The starting design is an antibody Fv set against the large ribosomal subunit protein uL14 of Borrelia turicatae.

Target: MVQMQTYLTVADNTGGKIAECIKVLGGSKKRSARVGDIIVIAVKQAIPNSPIKKGEVHKAVVVRTSKEIRRKNGTYVRFDDNACVILDANLNPRGKRVFGPVARELRDANFMKVVSLASEVI

Starting Fv: VH: QVHLQQSGAELLRPGTSVKMSCKASGYTFTDYYMGWTKQRPGHGLEWIGDITVLNGVANYNEKFKGKATLTADKSSSTAYMQFSSLTSEDSAIYYCARSWAPFSSDRALGYWGQGTSVTVSS VL: DIILTQDELSNPVTSGESVSISCRSSKSVQDSSGYNYLNWFLQRPGQSPQLLIYLASKRFSGVSDRFSGSGSGTDFTLEISRVKAEDVGVYYCQQIFSSPDTFGGGTKLEIK

In silico complex, binder last:
Amino acid sequence: MVQMQTYLTVADNTGGKIAECIKVLGGSKKRSARVGDIIVIAVKQAIPNSPIKKGEVHKAVVVRTSKEIRRKNGTYVRFDDNACVILDANLNPRGKRVFGPVARELRDANFMKVVSLASEVI
Amino acid sequence: QVHLQQSGAELLRPGTSVKMSCKASGYTFTDYYMGWTKQRPGHGLEWIGDITVLNGVANYNEKFKGKATLTADKSSSTAYMQFSSLTSEDSAIYYCARSWAPFSSDRALGYWGQGTSVTVSS
Amino acid sequence: DIILTQDELSNPVTSGESVSISCRSSKSVQDSSGYNYLNWFLQRPGQSPQLLIYLASKRFSGVSDRFSGSGSGTDFTLEISRVKAEDVGVYYCQQIFSSPDTFGGGTKLEIK
Repeated sequence: MVQMQTYLTVADNTGGKIAECIKVLGGSKKRSARVGDIIVIAVKQAIPNSPIKKGEVHKAVVVRTSKEIRRKNGTYVRFDDNACVILDANLNPRGKRVFGPVARELRDANFMKVVSLASEVI
Repeated sequence: QVHLQQSGAELLRPGTSVKMSCKASGYTFTDYYMGWTKQRPGHGLEWIGDITVLNGVANYNEKFKGKATLTADKSSSTAYMQFSSLTSEDSAIYYCARSWAPFSSDRALGYWGQGTSVTVSS
Repeated sequence: DIILTQDELSNPVTSGESVSISCRSSKSVQDSSGYNYLNWFLQRPGQSPQLLIYLASKRFSGVSDRFSGSGSGTDFTLEISRVKAEDVGVYYCQQIFSSPDTFGGGTKLEIK
């Protein structure tokens, strides 16, 4: 479950490596985020000498969760980690590559550019 | 209307400290970065550091580490910069500036205060 | 530290003409995704700096389309078309790719 204080892998090539969820967007009562939800993250680890610096706060979209995703056909999918992709001000992916698989629920959330950058959609 | 109102001019003695303020209005204070810039005649513009208001984390130019302290008070929507151990080289105009967009992964400074003039006299 | 070098304009500019201002970086300011972390500012006499261009080519809100930025890596240009009296001031480039953030020395624009 992705909520405040949850750590996520930054699954893109922006220079961020590890992030912490510090806010879940989408309403004052929303406490957890699913795949396709937008969160505010604090960068906990980044590569040296990049524009993404440790301690910075960014918007990101959740692309993988370790909590299972219930699908309409009654099956469940889950990932080994929680992961996010950093977004620009227009809610497009900041990076040009997405690392690892992403959940197909991103299509339903209108993150087709993120889906297009991923090598696998599960 | 985004507005940054900086504190008034300071005339100070060497070896003292100063704490200057930047009062923000017209936007959600916690959603943006606040940067600080020094301008001295003949030395152009110099980045001091920035603060992420939401979590209070500051990044500093190494030149100003231990010299400058950046803080923010969410309740008053005011950012502060404190300089210690003033010398004549600290005589300058100091600007606060807000990032151009909320939670943006790039930190371009879009809205600037009017500047605070600091004069350190012998 | 990344050093940004700006050339001086040789002569005051005639109102209505176009001008190009250069900025050269001692190291690339382009990230692995191809974004160029170079900003342009104008400081009019007696005023605070104002953001014109971010990410090398993107105009900030409210900035006239007479201003355009181009370039990548180490070589950048600000183009100002149909120069007006209000464009007088000092133009600074800034990189925010590598800490510390640094500014160029400025290019003064004057109109005759």

Binder residues carry the prefix H: or L: and are numbered sequentially along each chain, while target residues have no prefix. All structures and effects here are computed, and none has been confirmed by experiment.

The heavy chain lies against the target's strands. H:Phe103 of CDR-H3 rests on Val40, Val57, His58 and Lys59, and H:Arg107 forms a salt bridge with Glu56. The light chain faces the loops, with CDR-L1 spanning Asn13, Pro51 and Arg94 to Lys96, and L:Asp101 pairing with Lys53. This design is the first lead.

## Candidate 1

H:A101I enlarges an alanine that grazes Ala89, and L:Y37D replaces a tyrosine that lies against Pro51 and Arg94 and hydrogen-bonds to the latter. Predicted binding is greatly reduced, and no reliable pose emerges. Aspartate complements the arginine's charge but may be too short to replace the ring, although the isoleucine could also be responsible.

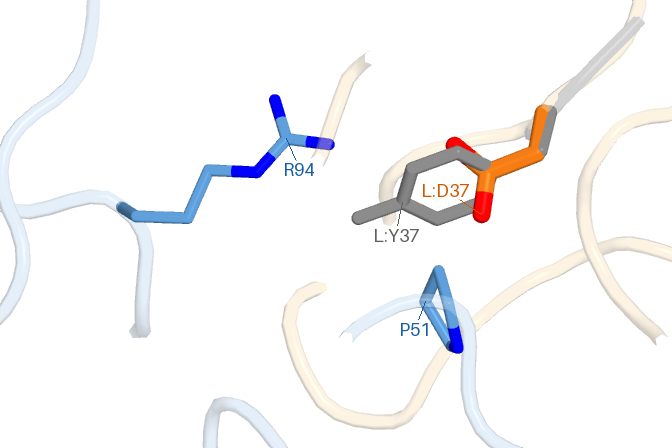
L:Y37D overlaid on the lead's pose near Pro51 and Arg94, with the old side chain gray, the new one orange and target residues blue. Throughout, dashed lines are the polar contacts of just the one model drawn; the text follows the consensus of the predictions, so the two can differ.

## Candidate 2

H:Y33L removes a ring that meets Glu56 and bonds to the Val57 backbone, and H:F103S removes the ring on the strands. L:S33Y replaces a serine touching Asn13, Gly95 and Lys96, while L:F97W enlarges a contact with Pro51. The candidate is predicted to bind far more weakly. Its placement is uncertain, but losing two heavy-chain aromatics plausibly costs much of the packing.

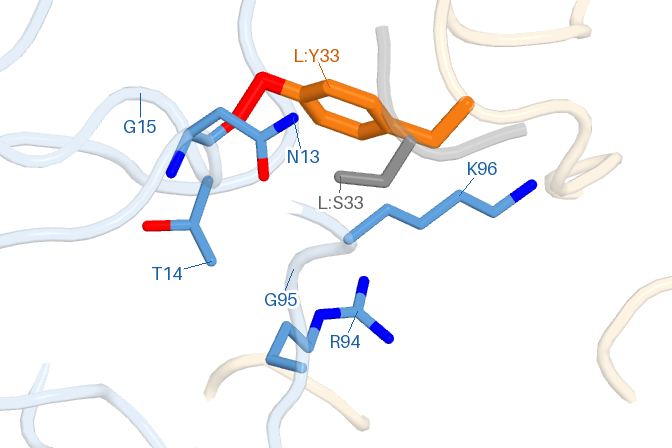
L:S33Y beside Asn13, Gly95 and Lys96.

## Candidate 3

H:F103L alters the strand contact, and L:Y37R and L:F97I replace two rings on Pro51. L:L55R changes a leucine at the fringe of Arg94. The combination is predicted to be very harmful, leaving no dependable pose. Three rings disappear, and two new positive charges near Arg94 may add repulsion.

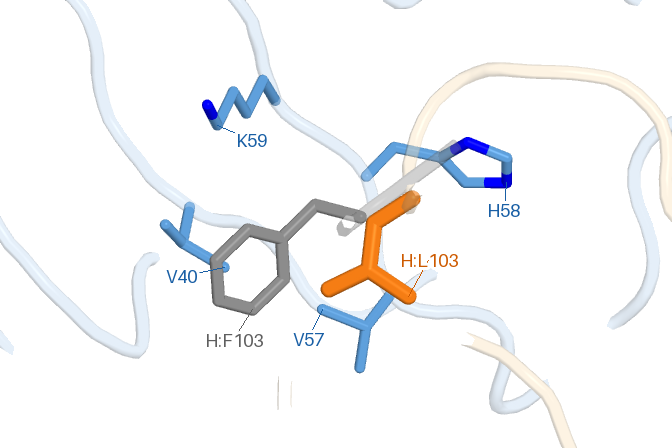
H:F103L with Val40, Val57, His58 and Lys59.

## Candidate 4

H:L54G strips away a side chain resting on Ile22, and L:S32L replaces a serine bonded to the Asn13 backbone. Predicted binding is sharply reduced. The complex cannot be placed with confidence, so the cause could be the lost hydrophobic contact, the leucine at a polar edge, or both.

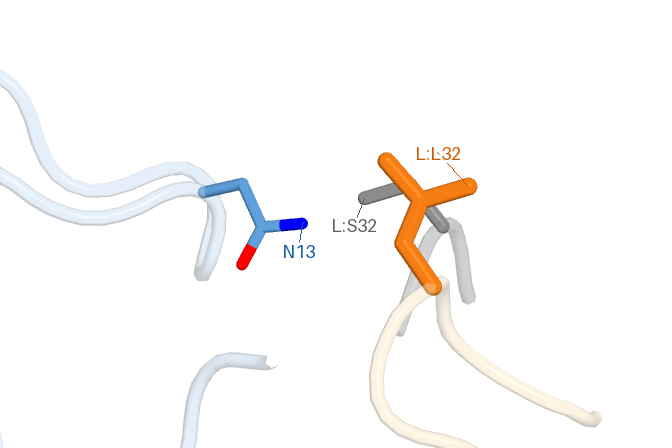
L:S32L next to Asn13.

## Candidate 5

H:S105H changes a serine that hydrogen-bonds with His58 and Arg94. L:Y35D removes a tyrosine that lies along Arg94 and bonds to its backbone. L:F97T shrinks the ring on Pro51, and L:S98Q lengthens a residue just reaching Asn49. Together they are predicted to be harmful. No trustworthy pose results, though the short polar replacements probably cover the loops less well than the two rings do.

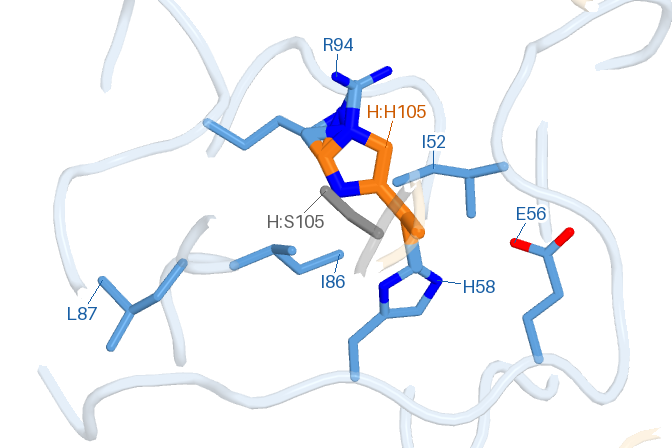
H:S105H among Ile52, His58 and Arg94.

## Candidate 6

H:F103L again replaces the ring on the strands, this time with L:S99I at a serine that brushes Lys53. The pair is predicted to bind more weakly. L:Ile99 packs against Lys53, but H:Leu103 keeps only Val57, giving up Val40, His58 and the backbone hydrogen bond to Lys59. H:Ser104 and H:Ser105 also lose contacts with His58, and H:Tyr33 leaves Glu56. Leucine seems unable to span this surface as a flat ring does.

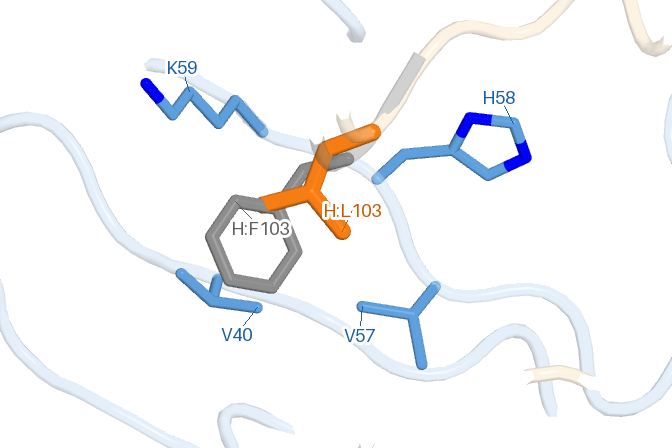
H:F103L facing Val40, Val57, His58 and Lys59.

## Candidate 7

L:D31E lengthens an aspartate lying on Pro51, and L:S33Y replaces the serine that bonds to Asn13 and touches Gly95 and Lys96. Predicted binding is reduced. The glutamate only skims Thr14 and Pro51, while the tyrosine packs on Asn13 and Lys96 without the hydrogen bond. Bonds from L:Ser32 to Asn13 and H:Ser104 to His58 also vanish, suggesting that the added bulk shifts the fit.

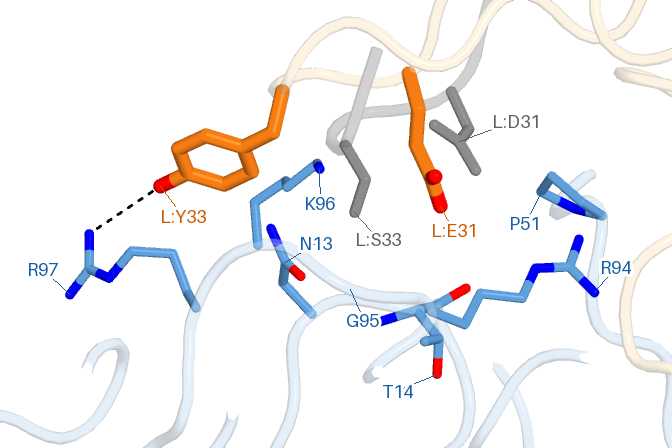
L:S33Y and L:D31E near Asn13, Thr14, Pro51 and Lys96.

## Candidate 8

H:R107N removes an arginine that pairs with Glu56 but also sits near the like-charged Lys53. L:S33G deletes the hydroxyl bonded to Asn13. The mutations are predicted to be strongly harmful, and the pose is unresolved. Any relief of repulsion is probably outweighed by losing the salt bridge, the serine's contacts, or both.

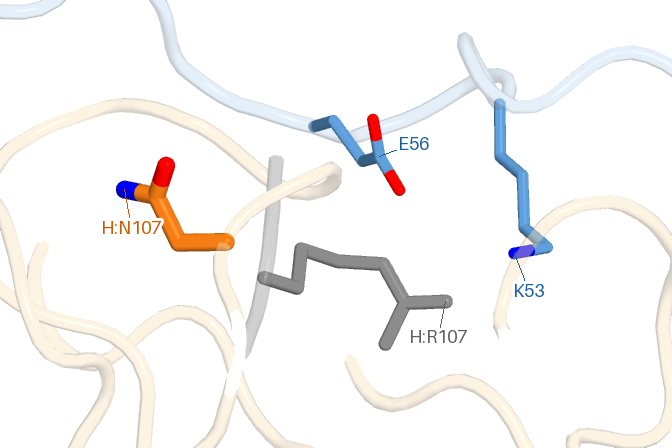
H:R107N overlaid on the lead's pose beside Lys53 and Glu56.

## Candidate 9

H:S105N and L:Y37Q put amides in place of two residues that hydrogen-bond to Arg94. This candidate is predicted to bind more weakly. H:Asn105 keeps the bonds to His58 and Arg94 and reaches Ile52. L:Gln37 stays on Pro51 but loses Arg94, which now forms a salt bridge with L:Asp31, and L:Ser33 slips off Lys96. The missing tyrosine is the likelier cost, and the new charge pair apparently does not repay it.

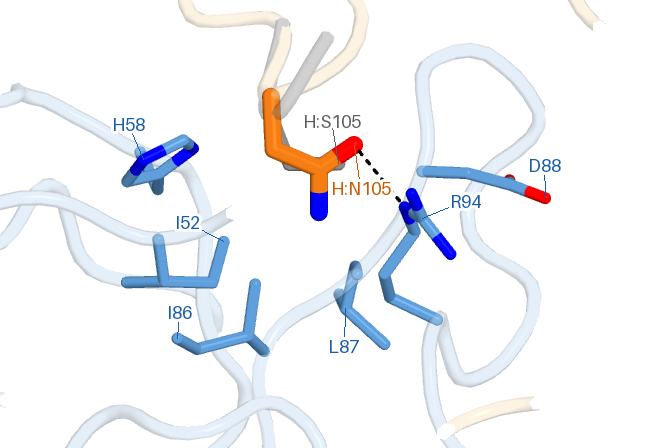
H:S105N with Ile52, His58 and Arg94.

## Candidate 10

H:Y33N replaces the tyrosine that meets Glu56 and the Val57 backbone. H:S105L puts a hydrophobic side chain where serine bonds with His58 and Arg94. Predicted binding is improved, and both mutations pass into the current lead.

H:Asn33 makes no lasting contact, whereas H:Leu105 packs among Ile52, His58 and Arg94. H:Asn55 gains a bond to the Gly55 backbone and H:Asn59 meets Lys53, although the backbone bonds of H:Phe103 and H:Ser104 are lost. Leucine plausibly fills a partly nonpolar recess that serine leaves open, but its effect is not separated from that of H:Y33N.

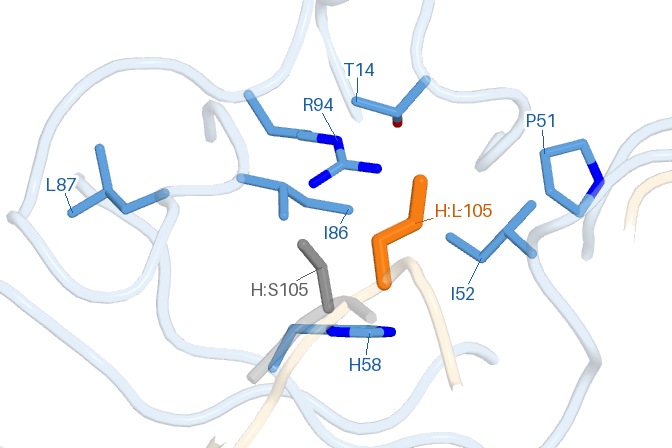
H:S105L among Ile52, His58 and Arg94.

## Candidate 11

H:L54Y enlarges the contact with Ile22, and H:D106E extends an aspartate that grazes Arg94. L:S32N and L:S33W replace the serines bonded to Asn13, the second of which also holds Lys96 in the current lead. The candidate is predicted to bind much more weakly and has no credible pose. All four side chains grow, so crowding is possible, particularly from tryptophan.

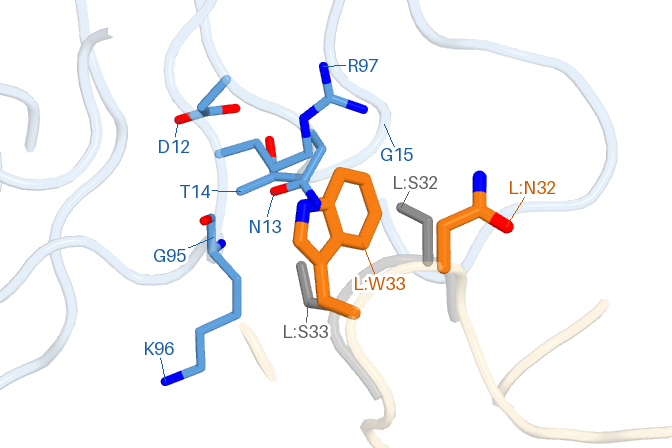
L:S33W and L:S32N overlaid on the lead's pose near Asn13, Gly95 and Lys96.

## Candidate 12

H:D106Q neutralizes the aspartate near Arg94, and L:S32Y replaces the serine bonded to the Asn13 backbone. The pair is predicted to be harmful. H:Gln106 bonds to the Val57 backbone, while L:Tyr32 merely brushes Asn13 and Ile47. H:Phe103 regains its bond to Lys59 and L:Phe97 gains one to Lys53, but the contacts of H:Asn55 with Gly55, H:Asn59 with Lys53 and H:Leu105 with Ile52 disappear. The new bonds seem a poor exchange for that fit.

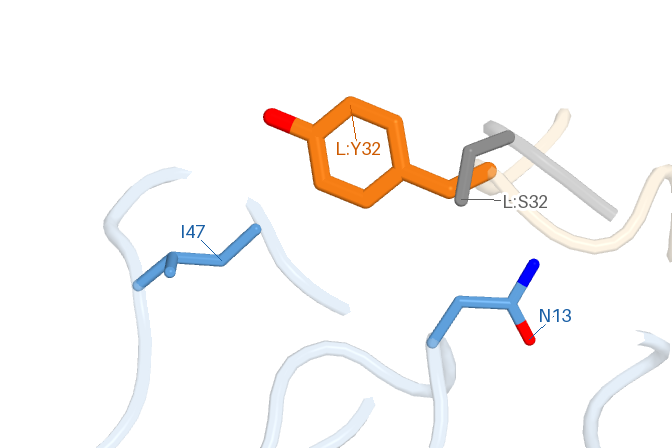
L:S32Y near Asn13 and Ile47.

## Candidate 13

H:F103L changes the ring on the strands, and L:S33K replaces the serine between Asn13 and Lys96. L:F97Y adds a hydroxyl to the ring on Pro51, and L:S99L enlarges the serine near Lys53. Predicted binding is greatly reduced, with no settled pose. A lysine beside Lys96 may compound the thinner packing seen earlier with H:Leu103.

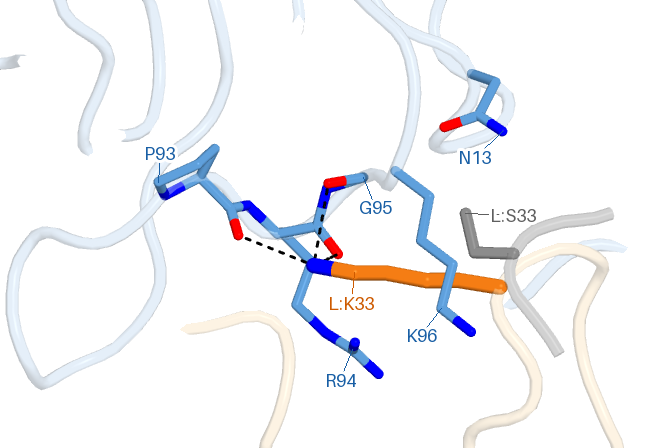
L:S33K beside Asn13, Arg94 and Lys96.

## Candidate 14

H:S104G and H:D106S trim residues that lightly touch His58 and Arg94, respectively. L:S32P replaces a serine bonded to Asn13, and L:Y35W replaces the tyrosine that lies on Arg94 and Lys96 and bonds to the Arg94 backbone. The set is predicted to be severely harmful. No pose is reliable, but glycine and proline may reshape two loops, and tryptophan lacks the tyrosine's hydroxyl.

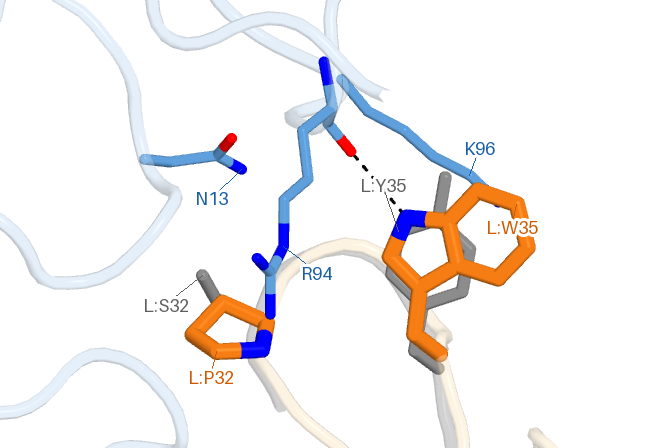
L:Y35W and L:S32P with Asn13, Arg94 and Lys96.

## Candidate 15

H:D106W places a large ring at the margin of Arg94, while L:S32Y again replaces the serine bonded to Asn13. The candidate is predicted to bind more weakly. The new rings pack on Arg94 and Asn13, respectively, yet L:Ser33 and L:Tyr35 lose their hydrogen bonds to Asn13 and Arg94, and H:Phe103 leaves His58. The extra packing appears to displace better contacts.

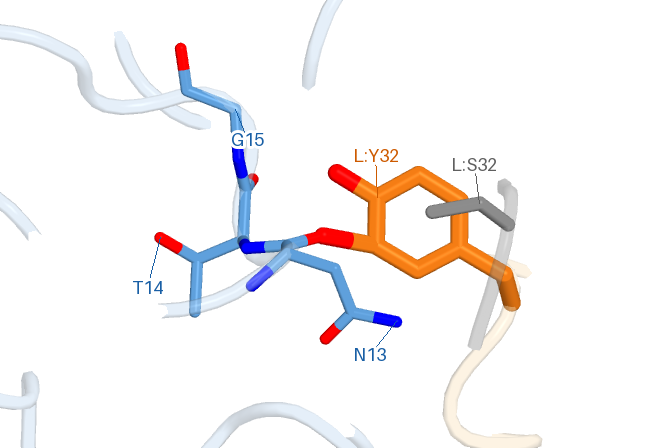
L:S32Y beside Asn13, Thr14 and Gly15.

## Candidate 16

H:N55S shortens the residue bonded to Gly55, and H:F103S removes the ring on the strands. L:S32T adds a methyl group beside Asn13, and L:Y37K replaces the tyrosine meeting Pro51 and Arg94. Predicted binding is heavily reduced, and the pose is indeterminate. Losing both rings while bringing a positive charge toward Arg94 is a plausible cause.

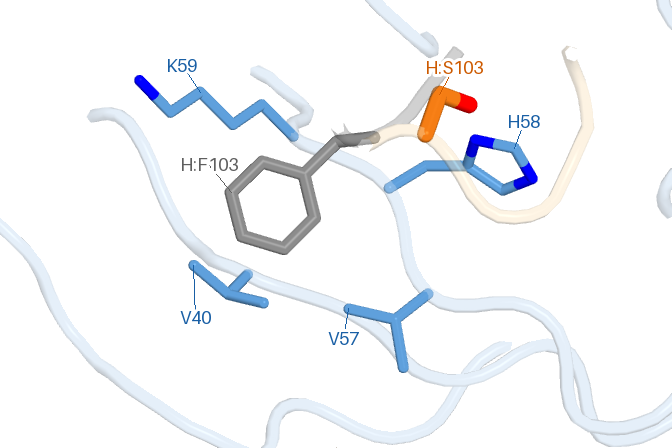
H:F103S overlaid on the lead's pose against Val40, Val57, His58 and Lys59.

## Candidate 17

H:N33Y restores tyrosine where asparagine has no stable contact, and H:S104N enlarges a serine grazing His58. L:D31S shortens an aspartate that now only skims Pro51, and L:S32N replaces the serine bonded to Asn13. The candidate is predicted to bind more tightly and becomes the current lead.

H:Tyr33 recovers Glu56 and its bond to the Val57 backbone. L:Ser31 settles on Pro51, and L:Phe97 extends over Asn49 and Ser50, though L:Ser33 lets go of Lys96. Both new asparagines touch the target only lightly. The restored ring and closer fit around Pro51 may explain the gain, but no single mutation can be credited.

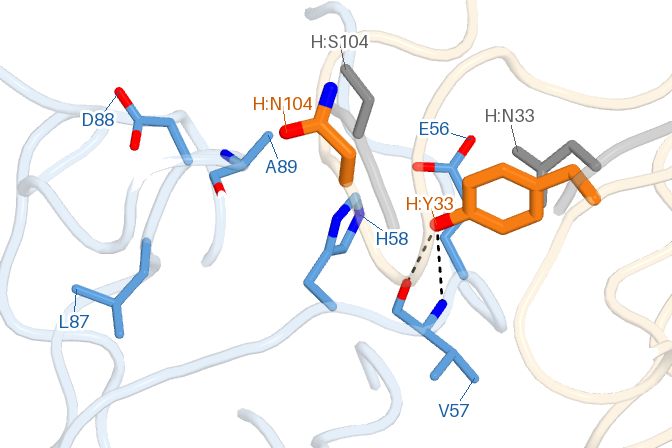
H:N33Y and H:S104N near Glu56, Val57, His58 and Ala89.

## The resulting design

Candidate 17 is the best overall. It differs from the start by H:S104N, H:S105L, L:D31S and L:S32N, and is predicted to bind far more tightly, with a confidently modelled interface.

Final Fv: VH: QVHLQQSGAELLRPGTSVKMSCKASGYTFTDYYMGWTKQRPGHGLEWIGDITVLNGVANYNEKFKGKATLTADKSSSTAYMQFSSLTSEDSAIYYCARSWAPFNLDRALGYWGQGTSVTVSS VL: DIILTQDELSNPVTSGESVSISCRSSKSVQSNSGYNYLNWFLQRPGQSPQLLIYLASKRFSGVSDRFSGSGSGTDFTLEISRVKAEDVGVYYCQQIFSSPDTFGGGTKLEIK

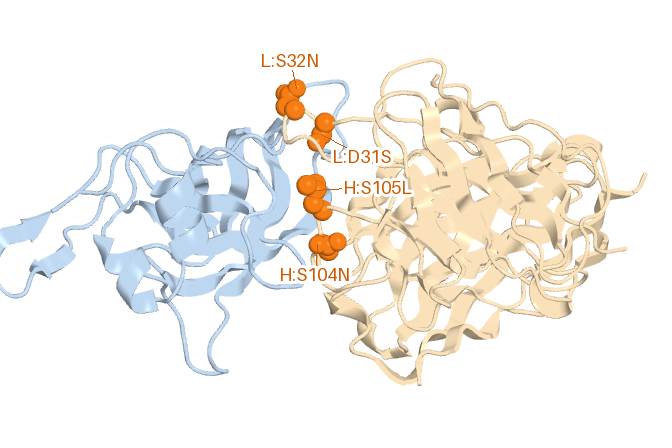
The whole final complex, with the target pale blue, the binder pale orange and side chains that differ from the start as orange spheres.

## What the target wants

On the strands, the predictions favor a broad aromatic ring, H:Phe103, across Val40 and Val57 to Lys59, with H:Tyr33 at Glu56 and Val57. Beside them they favor the hydrophobic H:Leu105 among Thr14, Ile52, His58 and Arg94. H:Leu54 on Ile22, H:Asn55 at the Gly55 backbone and H:Trp100 on Ala89 complete this face. Two salt bridges persist, H:Arg107 with Glu56 and L:Asp101 with Lys53.

On the loops, they favor L:Tyr35 along Arg94 and Lys96, and L:Tyr37, L:Phe97 and a small L:Ser31 around Pro51. Compact polar residues suit L:32 and L:33, near Asn13.

The predictions disfavor shrinking H:Phe103, replacing the light-chain rings, putting bulky side chains at L:32, L:33 or H:106, and adding positive charge near Arg94 and Lys96. Because every candidate combines mutations, these preferences are inferred from patterns, and a new contact seems worth having only when the surrounding fit survives.